The target was 7,8-dihydroneopterin aldolase from *Pelagibaculum spongiae*. Everything said here about structure and binding came from a structure prediction model: these are reasonable guesses, not measurements. Residues are numbered sequentially along each chain as shown.

Target sequence: MSDTVFIHDLQFPAIIGIMDHERLQRQTVSMDIEFTTDISKAAASGNIEDTVSYAEVAERVTELAQNGEYLLVESLAEDSAQLILQSYSAIEQVTIKVAKPDILPNAGAVGVKIERRR

Starting nanobody sequence: EVQLVESGGGLVQAGESLRLSCAASGSTSNILVSGWYRQPPGKQREGVAAILFSDRTNYAESVKGRFAISKANAKNTVYLQMNSLRPEDTAVYYCKVTKNFKDYWGQGTQVTVSS

Predicted structure:
Amino acid sequence: MSDTVFIHDLQFPAIIGIMDHERLQRQTVSMDIEFTTDISKAAASGNIEDTVSYAEVAERVTELAQNGEYLLVESLAEDSAQLILQSYSAIEQVTIKVAKPDILPNAGAVGVKIERRR
Amino acid sequence: EVQLVESGGGLVQAGESLRLSCAASGSTSNILVSGWYRQPPGKQREGVAAILFSDRTNYAESVKGRFAISKANAKNTVYLQMNSLRPEDTAVYYCKVTKNFKDYWGQGTQVTVSS
Repeated sequence: MSDTVFIHDLQFPAIIGIMDHERLQRQTVSMDIEFTTDISKAAASGNIEDTVSYAEVAERVTELAQNGEYLLVESLAEDSAQLILQSYSAIEQVTIKVAKPDILPNAGAVGVKIERRR
Repeated sequence: EVQLVESGGGLVQAGESLRLSCAASGSTSNILVSGWYRQPPGKQREGVAAILFSDRTNYAESVKGRFAISKANAKNTVYLQMNSLRPEDTAVYYCKVTKNFKDYWGQGTQVTVSS
């Protein structure tokens, strides 16, 4: 059995994309982050150190995205997964979606979804 | 808690090269992004190059193909190799790192490229 912790629709402005206007102006990035971890130890112990803070994960990924000025959503997704897996040994697998909800007038969003495993 | 010291600036002729160094000390774990910025005379500070924790690099269009950013694993040092320098590259060059939602800046090093 593997439990899933999730962060859905994490939104923030960032420089992302290869077009001239994307390099000069921040646009909304939307991310979904899901990771598998065993939550039973923290549930039993009540010890904060036995859990992975989804708030901290969200903050670290946001910081990466807002400072990385990524060219490709694929690259942001890959680095976000790498950051999470490198930072939290308790996480065995992570799924990342990175989307640009405002880039196409007739689409809700465009982006990439990846899965990475330790 | 991170201190940055730039070195390697100076006066050179157009077409020549310089290598800037940025040594980081203090609490250097968890640095997400390291980069170089420059402030030309009378202009706003602008981004030049960045290297991410993943070794991914980005460059301003004006320096792409001429400048290269790199880092040395054991030395907590970030480099900017500047080739084919032009007078418009004249600026104060600043090192920046981003860690724990804070930006840390060096003191700046002057690069002057004469024609």

## Variant 1: Leu32Phe

The starting nanobody was the first reference. The substitution was in its CDR1, where Leu32 lay against Glu63, Leu64 and Leu83 of the target, a mostly greasy patch on helical residues. Evaluated with Leu32Phe, the binder was predicted to bind much more weakly than the reference, which therefore stayed in place. The model gave no trustworthy placement for Phe32, so its contacts cannot be read. The larger, flat ring may simply have suited this spot poorly.

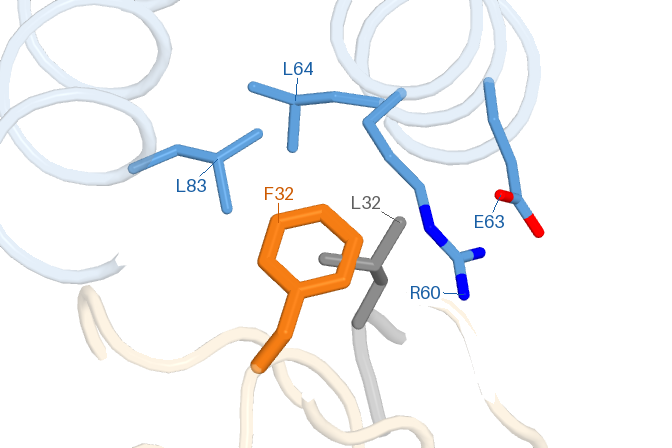
Close-up of Leu32Phe, with the old side chain in gray, the new one in orange, and target residues Arg60, Glu63, Leu64 and Leu83 in blue. Only one of the repeated predictions is pictured each time, with dashes for its possible hydrogen bonds; a bond that most other predictions lack is treated as absent in the text.

## Variant 2: Leu32Ile

The same position was changed again, this time to a side chain of equal size but different branching. Leu32 still began against the target's Glu63, Leu64 and Leu83. Leu32Ile was predicted to render the binder more potent, and it was carried forward as the new reference. Ile32 kept all three contacts, while the binder's neighboring Asn30 gained a hydrogen bond to the target's Arg60. That extra bond may have helped; the contacts of residue 32 itself do not explain the gain.

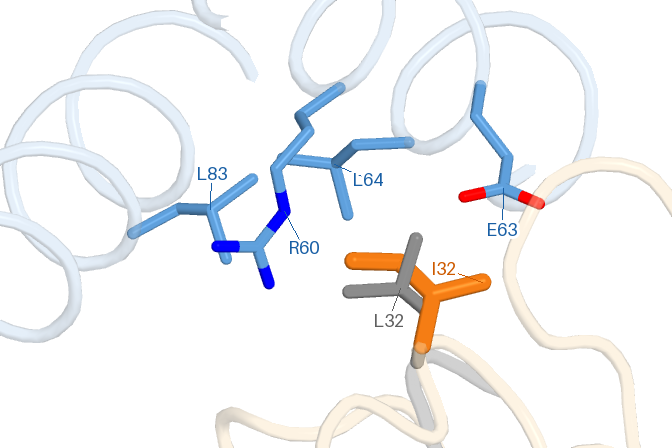
Close-up of Leu32Ile beside target residues Arg60, Glu63, Leu64 and Leu83.

## Variant 3: Leu52Phe and Thr98His

Two loops changed together. In CDR2, Leu52 rested on Gly68 and Tyr70 of a target loop; in CDR3, Thr98 made only slight contact with the target's Glu63 and Asn67. Carrying Leu52Phe and Thr98His, the complex was predicted to be much less stable than the reference, so neither substitution was kept. His98 did gain hydrogen bonds and packing with Glu63 and Asn67, but Phe52 lost Tyr70, Ile32 lost Leu83 and Val33 lost Asn67. These losses may have outweighed the gains, though the pair cannot be separated.

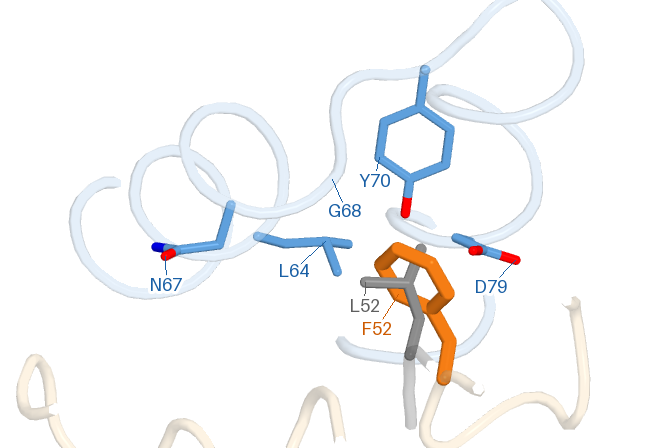
Close-up of Leu52Phe, with target residues Leu64, Asn67, Gly68, Tyr70 and Asp79.

## Variant 4: Thr98His and Phe101Trp

Thr98His returned with a different partner, also in CDR3. Thr98 still had little contact with the target, while Phe101 packed against Glu59, Thr62 and Glu63 and formed a backbone hydrogen bond to Glu63. Tagged with Thr98His and Phe101Trp, the binder was predicted to bind the target more readily, and both substitutions entered the reference. His98 hydrogen-bonded to and packed on Glu63 and Asn67. Trp101 kept the contacts of Phe101 and added a hydrogen bond to Glu59. The new polar contacts probably compensated for packing lost by Ile32 and Leu52, but the credit belongs to the pair.

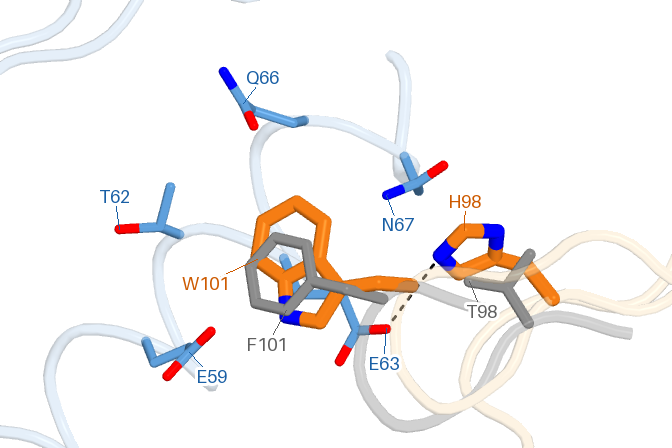
Close-up of Thr98His and Phe101Trp near target residues Glu59, Thr62, Glu63, Gln66 and Asn67.

## Variant 5: Arg56Gln and Trp101Lys

Arg56, in CDR2, made a salt bridge with the target's Asp79, a hydrogen bond to Ser75, and packing contacts with Tyr70 and Ser75. Trp101 held the Glu59, Thr62 and Glu63 patch. Evaluated with Arg56Gln and Trp101Lys, the binder was predicted to bind much more weakly than the reference, which was retained. Gln56 kept only a hydrogen bond to Asp79. Lys101 formed a salt bridge with Glu59 but no longer packed on Thr62 or Glu63. One new charge pair probably did not repay the lost aromatic surface and the lost arginine contacts together.

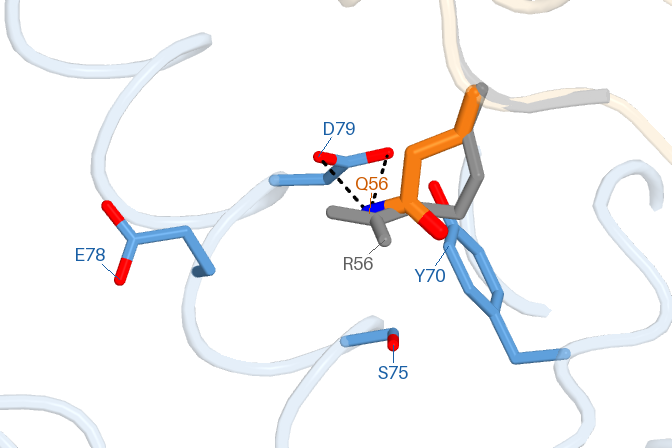
Close-up of Arg56Gln, with target residues Tyr70, Ser75, Glu78 and Asp79.

## Variant 6: Phe53Leu and Arg56Lys

Both substitutions were in CDR2. Phe53 packed on the target's Leu64, Asp79, Gln82 and Leu83, and Arg56 again held Asp79, Ser75 and Tyr70. Together, Phe53Leu and Arg56Lys were predicted to render the binder far less potent, and the reference did not change. Neither new side chain had a reliable modelled position. Leucine is smaller than phenylalanine and has no ring, so it may have filled the patch less well, but the lysine could equally have contributed.

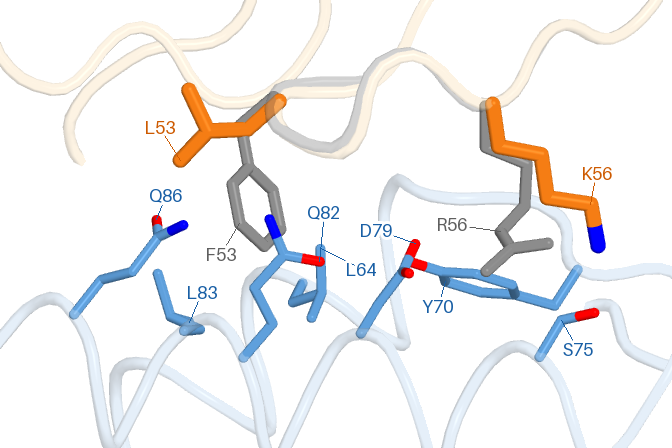
Close-up of Phe53Leu and Arg56Lys, laid onto the earlier design's pose, with target residues Leu64, Tyr70, Ser75, Asp79, Gln82, Leu83 and Gln86.

## Variant 7: Leu52Phe and Asn58Gln

Leu52Phe was tried again, now alongside a second CDR2 substitution. Leu52 packed on the target's Tyr70, and the side chain of Asn58 hydrogen-bonded to the backbone of Gly68. Carrying Leu52Phe and Asn58Gln, the complex was predicted to be more stable than the reference, and the pair was carried forward. Phe52 packed on both Gly68 and Tyr70. Gln58 hydrogen-bonded to the backbone of Glu69 and Leu71 and packed on Tyr70 and Leu71. The longer amide side chain plausibly reached further along the target's loop, though the two effects were not isolated.

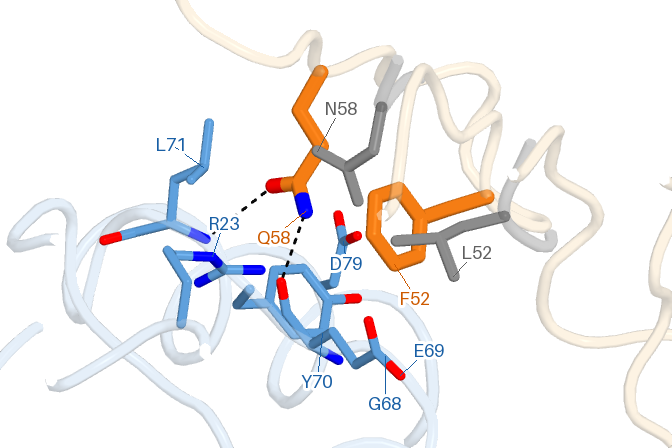
Close-up of Leu52Phe and Asn58Gln around target residues Arg23, Gly68, Glu69, Tyr70, Leu71 and Asp79.

## Variant 8: Ile32His and Gln58Val

Ile32 now packed on the target's Glu63 and Leu64, and Gln58 gripped the Glu69 to Leu71 stretch. Tagged with Ile32His and Gln58Val, the binder was predicted to bind the target much less readily, and the reference stood. Neither replacement was placed with confidence. Valine cannot form side-chain hydrogen bonds, so the loop contacts made by Gln58 were probably forfeited; how much His32 added to the harm is unknown.

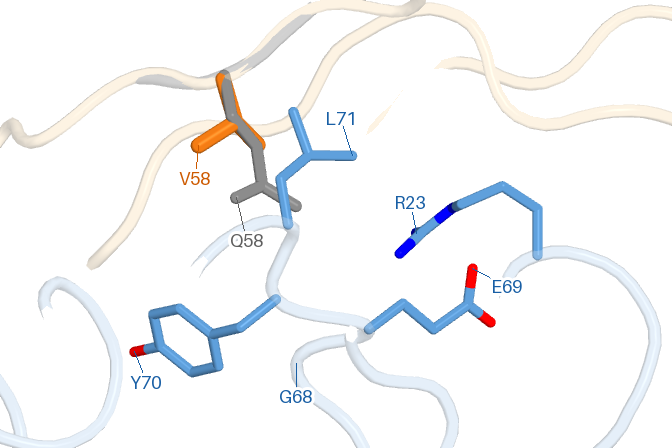
Close-up of Gln58Val, laid onto the earlier design's pose, with target residues Arg23, Gly68, Glu69, Tyr70 and Leu71.

## Variant 9: Ile32Arg

This single substitution put a long, charged side chain where Ile32 packed on the target's Glu63 and Leu64. Evaluated with Ile32Arg, the binder was predicted to bind much more weakly than the reference, which was kept. No dependable position for Arg32 emerged. A nearby glutamate might seem to invite arginine, but the charge and bulk probably fitted poorly beside Leu64.

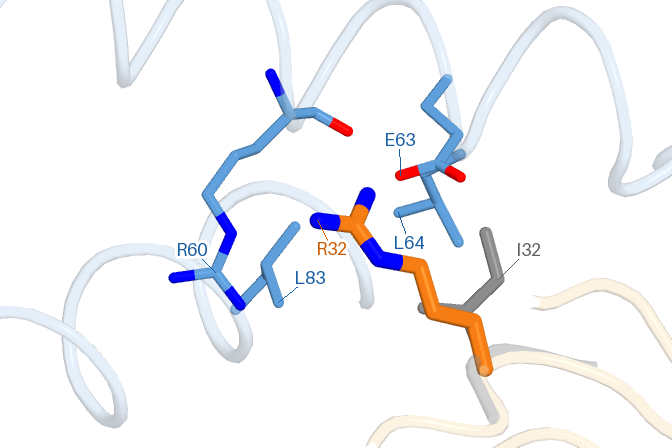
Close-up of Ile32Arg, laid onto the earlier design's pose, with target residues Arg60, Glu63, Leu64 and Leu83.

## Variant 10: Ser54Asp and Arg56Gln

Two CDR2 neighbors shared one target residue: Ser54 hydrogen-bonded to Asp79, while Arg56 formed a salt bridge with it and packed on Ser75. Ser54Asp and Arg56Gln were predicted to render the binder much less potent, and the reference was unchanged. The modelled binder sat differently on the target: Asp54 paired with Arg60 but lay close to the like-charged Glu63, and Gln56 packed on Arg60. An aspartate facing Asp79 without the arginine would probably have been repelled, which may account for the shift.

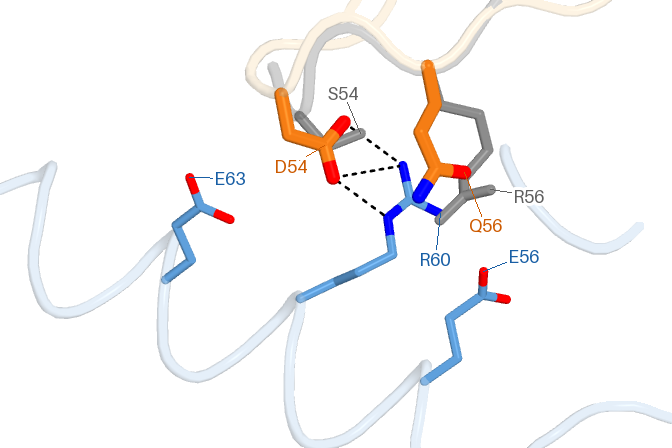
Close-up of Ser54Asp and Arg56Gln, with the old binder laid onto the new pose and target residues Glu56, Arg60 and Glu63.

## Variant 11: His98Leu and Trp101Phe

In CDR3, His98 hydrogen-bonded to and packed on the target's Glu63 and Asn67, and Trp101 hydrogen-bonded to Glu59 while packing on Glu59, Thr62 and Glu63. Carrying His98Leu and Trp101Phe, the complex was predicted to be much less stable than the reference, so both were dropped. Leu98 still packed on Glu63 and Asn67, and Phe101 on Glu59 and Glu63, but the side-chain hydrogen bonds were gone. Losing that polar pairing probably mattered, with the shares of the two positions unresolved.

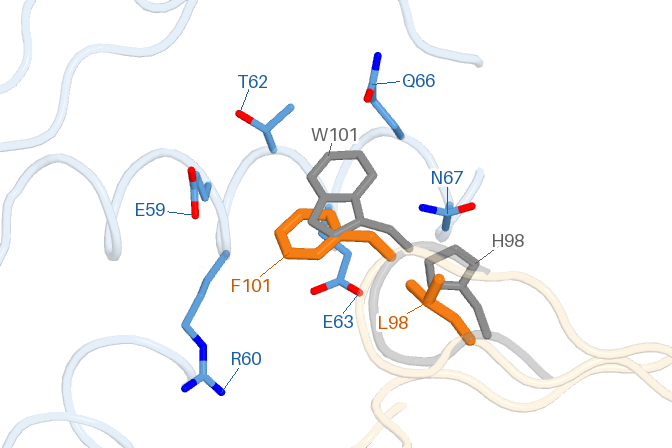
Close-up of His98Leu and Trp101Phe, with target residues Glu59, Arg60, Thr62, Glu63, Gln66 and Asn67.

## Variant 12: Phe52Trp

Phe52 packed on the target's Gly68 and Tyr70, and here it alone was enlarged. Tagged with Phe52Trp, the binder was predicted to bind the target much less readily, and Phe52 remained in the reference. Trp52 touched Leu64, Asn67 and Gly68 but lost Tyr70. Nearby, Ile32 lost Leu64, and Arg56 lost its packing on Ser75 and Asp79. The larger ring system probably disturbed its neighbors.

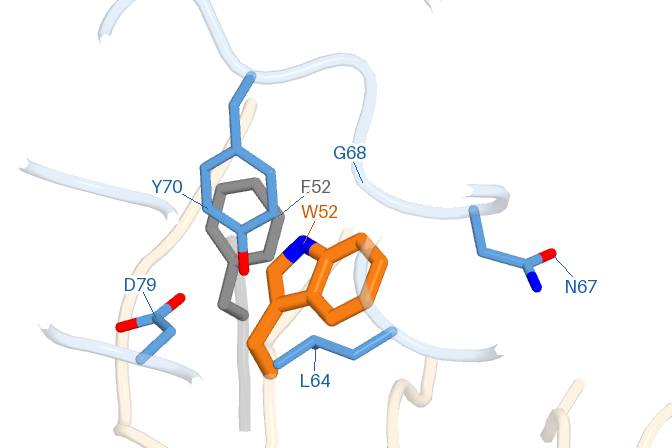
Close-up of Phe52Trp, with target residues Leu64, Asn67, Gly68, Tyr70 and Asp79.

## Variant 13: Phe52Met and His98Gln

Phe52 still covered the target's Gly68 and Tyr70, and His98 still engaged Glu63 and Asn67. Evaluated with Phe52Met and His98Gln, the binder was predicted to bind much more weakly than the reference, which held. Met52 touched the same two residues, whereas Gln98 packed only on Asn67. The lost hydrogen bonds at position 98 are one likely cause; the loss of an aromatic ring at position 52 may be another.

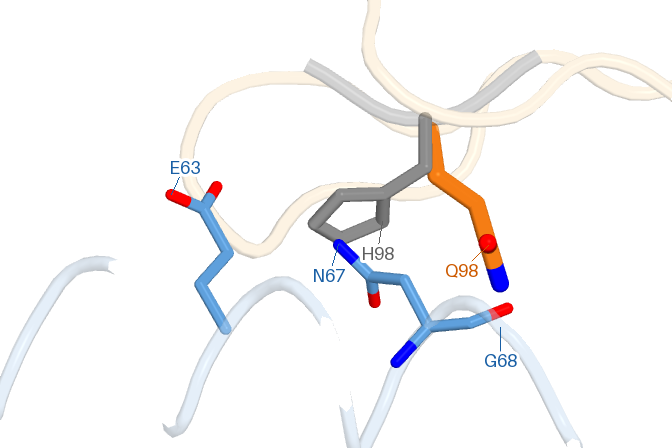
Close-up of His98Gln, with target residues Glu63, Asn67 and Gly68.

## Variant 14: Lys96Tyr

Lys96, in CDR3, made only marginal contact with the target's Glu69. Lys96Tyr was nevertheless predicted to render the binder much less potent, and the lysine was kept. Tyr96 had no lasting contact with the target. So slight a lost contact does not explain so large a predicted drop.

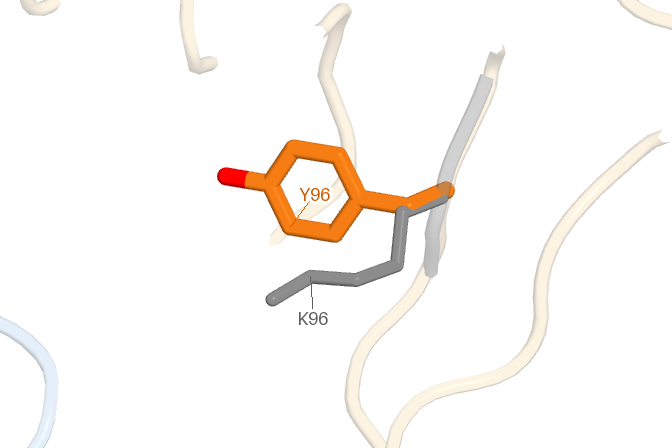
Close-up of Lys96Tyr, with the old binder laid onto the new pose; no target residue is close enough to be drawn.

## Variant 15: Ile32Val and Gln58Arg

Ile32 packed on the target's Glu63 and Leu64, and Gln58 held the backbone of Glu69 and Leu71. Carrying Ile32Val and Gln58Arg, the complex was predicted to be much less stable than the reference, so neither was adopted. Val32, one carbon shorter, made only faint contact with Glu63 and Leu64. Arg58 hydrogen-bonded to the backbone of Gly68 but sat near the target's Arg23. Reduced packing and like-charge repulsion probably both counted.

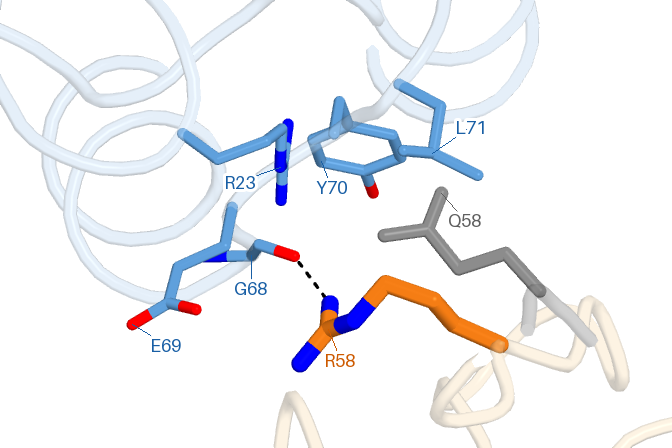
Close-up of Gln58Arg, with target residues Arg23, Gly68, Glu69, Tyr70 and Leu71.

## Variant 16: Phe53Gln and Asn100His

Phe53 covered the target's Leu64, Asp79, Gln82 and Leu83, while Asn100 contributed a backbone hydrogen bond to Glu63. Tagged with Phe53Gln and Asn100His, the binder was predicted to bind the target much less readily, leaving the reference intact. Neither new residue was placed reliably. A polar amide probably suited the leucines less well than a ring, but the role of His100 cannot be ruled out.

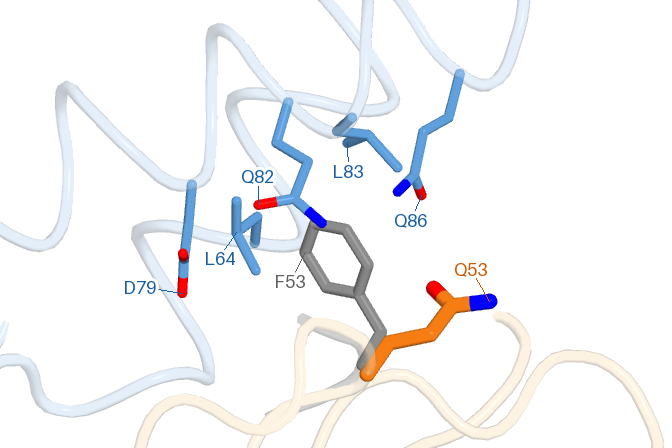
Close-up of Phe53Gln, laid onto the earlier design's pose, with target residues Leu64, Asp79, Gln82, Leu83 and Gln86.

## Variant 17: Val33Asn and His98Ile

Val33 only grazed the target's Asn67, whereas His98 hydrogen-bonded to Glu63 and Asn67. Evaluated with Val33Asn and His98Ile, the binder was predicted to bind much more weakly than the reference, and neither substitution was kept. The model offered no secure position for either. Isoleucine cannot replace the histidine's hydrogen bonds, a likely part of the loss, while the effect of Asn33 remains unknown.

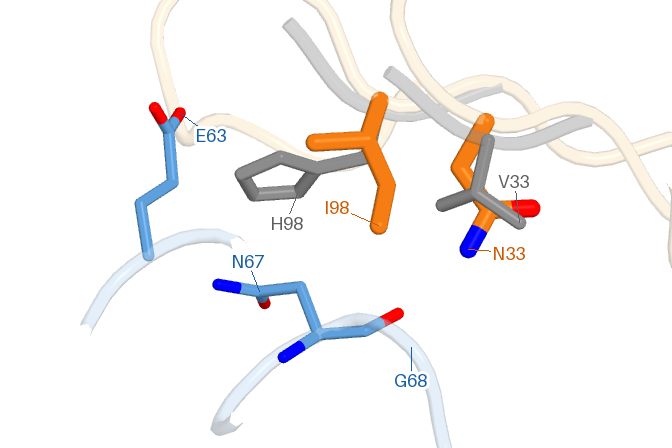
Close-up of Val33Asn and His98Ile, laid onto the earlier design's pose, with target residues Glu63, Asn67 and Gly68.

## What this target wants from a binder

The best design overall was the reference set by Leu52Phe and Asn58Gln, which also carried Leu32Ile, Thr98His and Phe101Trp. It was predicted to bind far more strongly than the starting nanobody.

Final nanobody sequence: EVQLVESGGGLVQAGESLRLSCAASGSTSNIIVSGWYRQPPGKQREGVAAIFFSDRTQYAESVKGRFAISKANAKNTVYLQMNSLRPEDTAVYYCKVHKNWKDYWGQGTQVTVSS

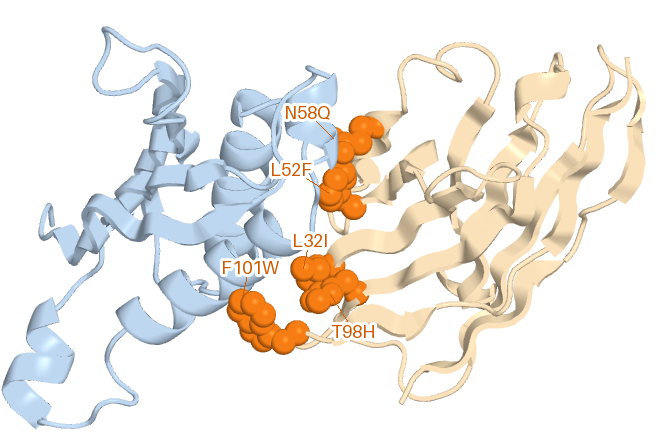
The whole final complex, with the target in pale blue, the binder in pale orange, and the side chains that differ from the start as orange spheres.

The predictions favor a binder that matches greasy, polar and charged parts of this surface separately. Beside the target's Glu63 and Leu64, position 32 favored isoleucine; phenylalanine and arginine each fared much worse alone, while histidine and valine failed only in pairs. Over Leu64 and Leu83, position 53 appeared to want phenylalanine, though leucine and glutamine were tested only with partners.

Along the target's Gly68 to Leu71 loop, phenylalanine at position 52 and glutamine at 58 worked together. Tryptophan at 52 was too much on its own, and phenylalanine there did not help in its earlier pairing with His98. At position 58, valine and arginine were disfavored, again in pairs.

Toward the acidic residues, the predictions favored arginine at position 56 facing Asp79, histidine at 98 between Glu63 and Asn67, and tryptophan at 101 beside Glu59. Every replacement of these came with another change, so their separate worth is uncertain. Added negative charge near Asp79 and Glu63 looks risky. Lys96 is best left alone, even though its contacts do not show why.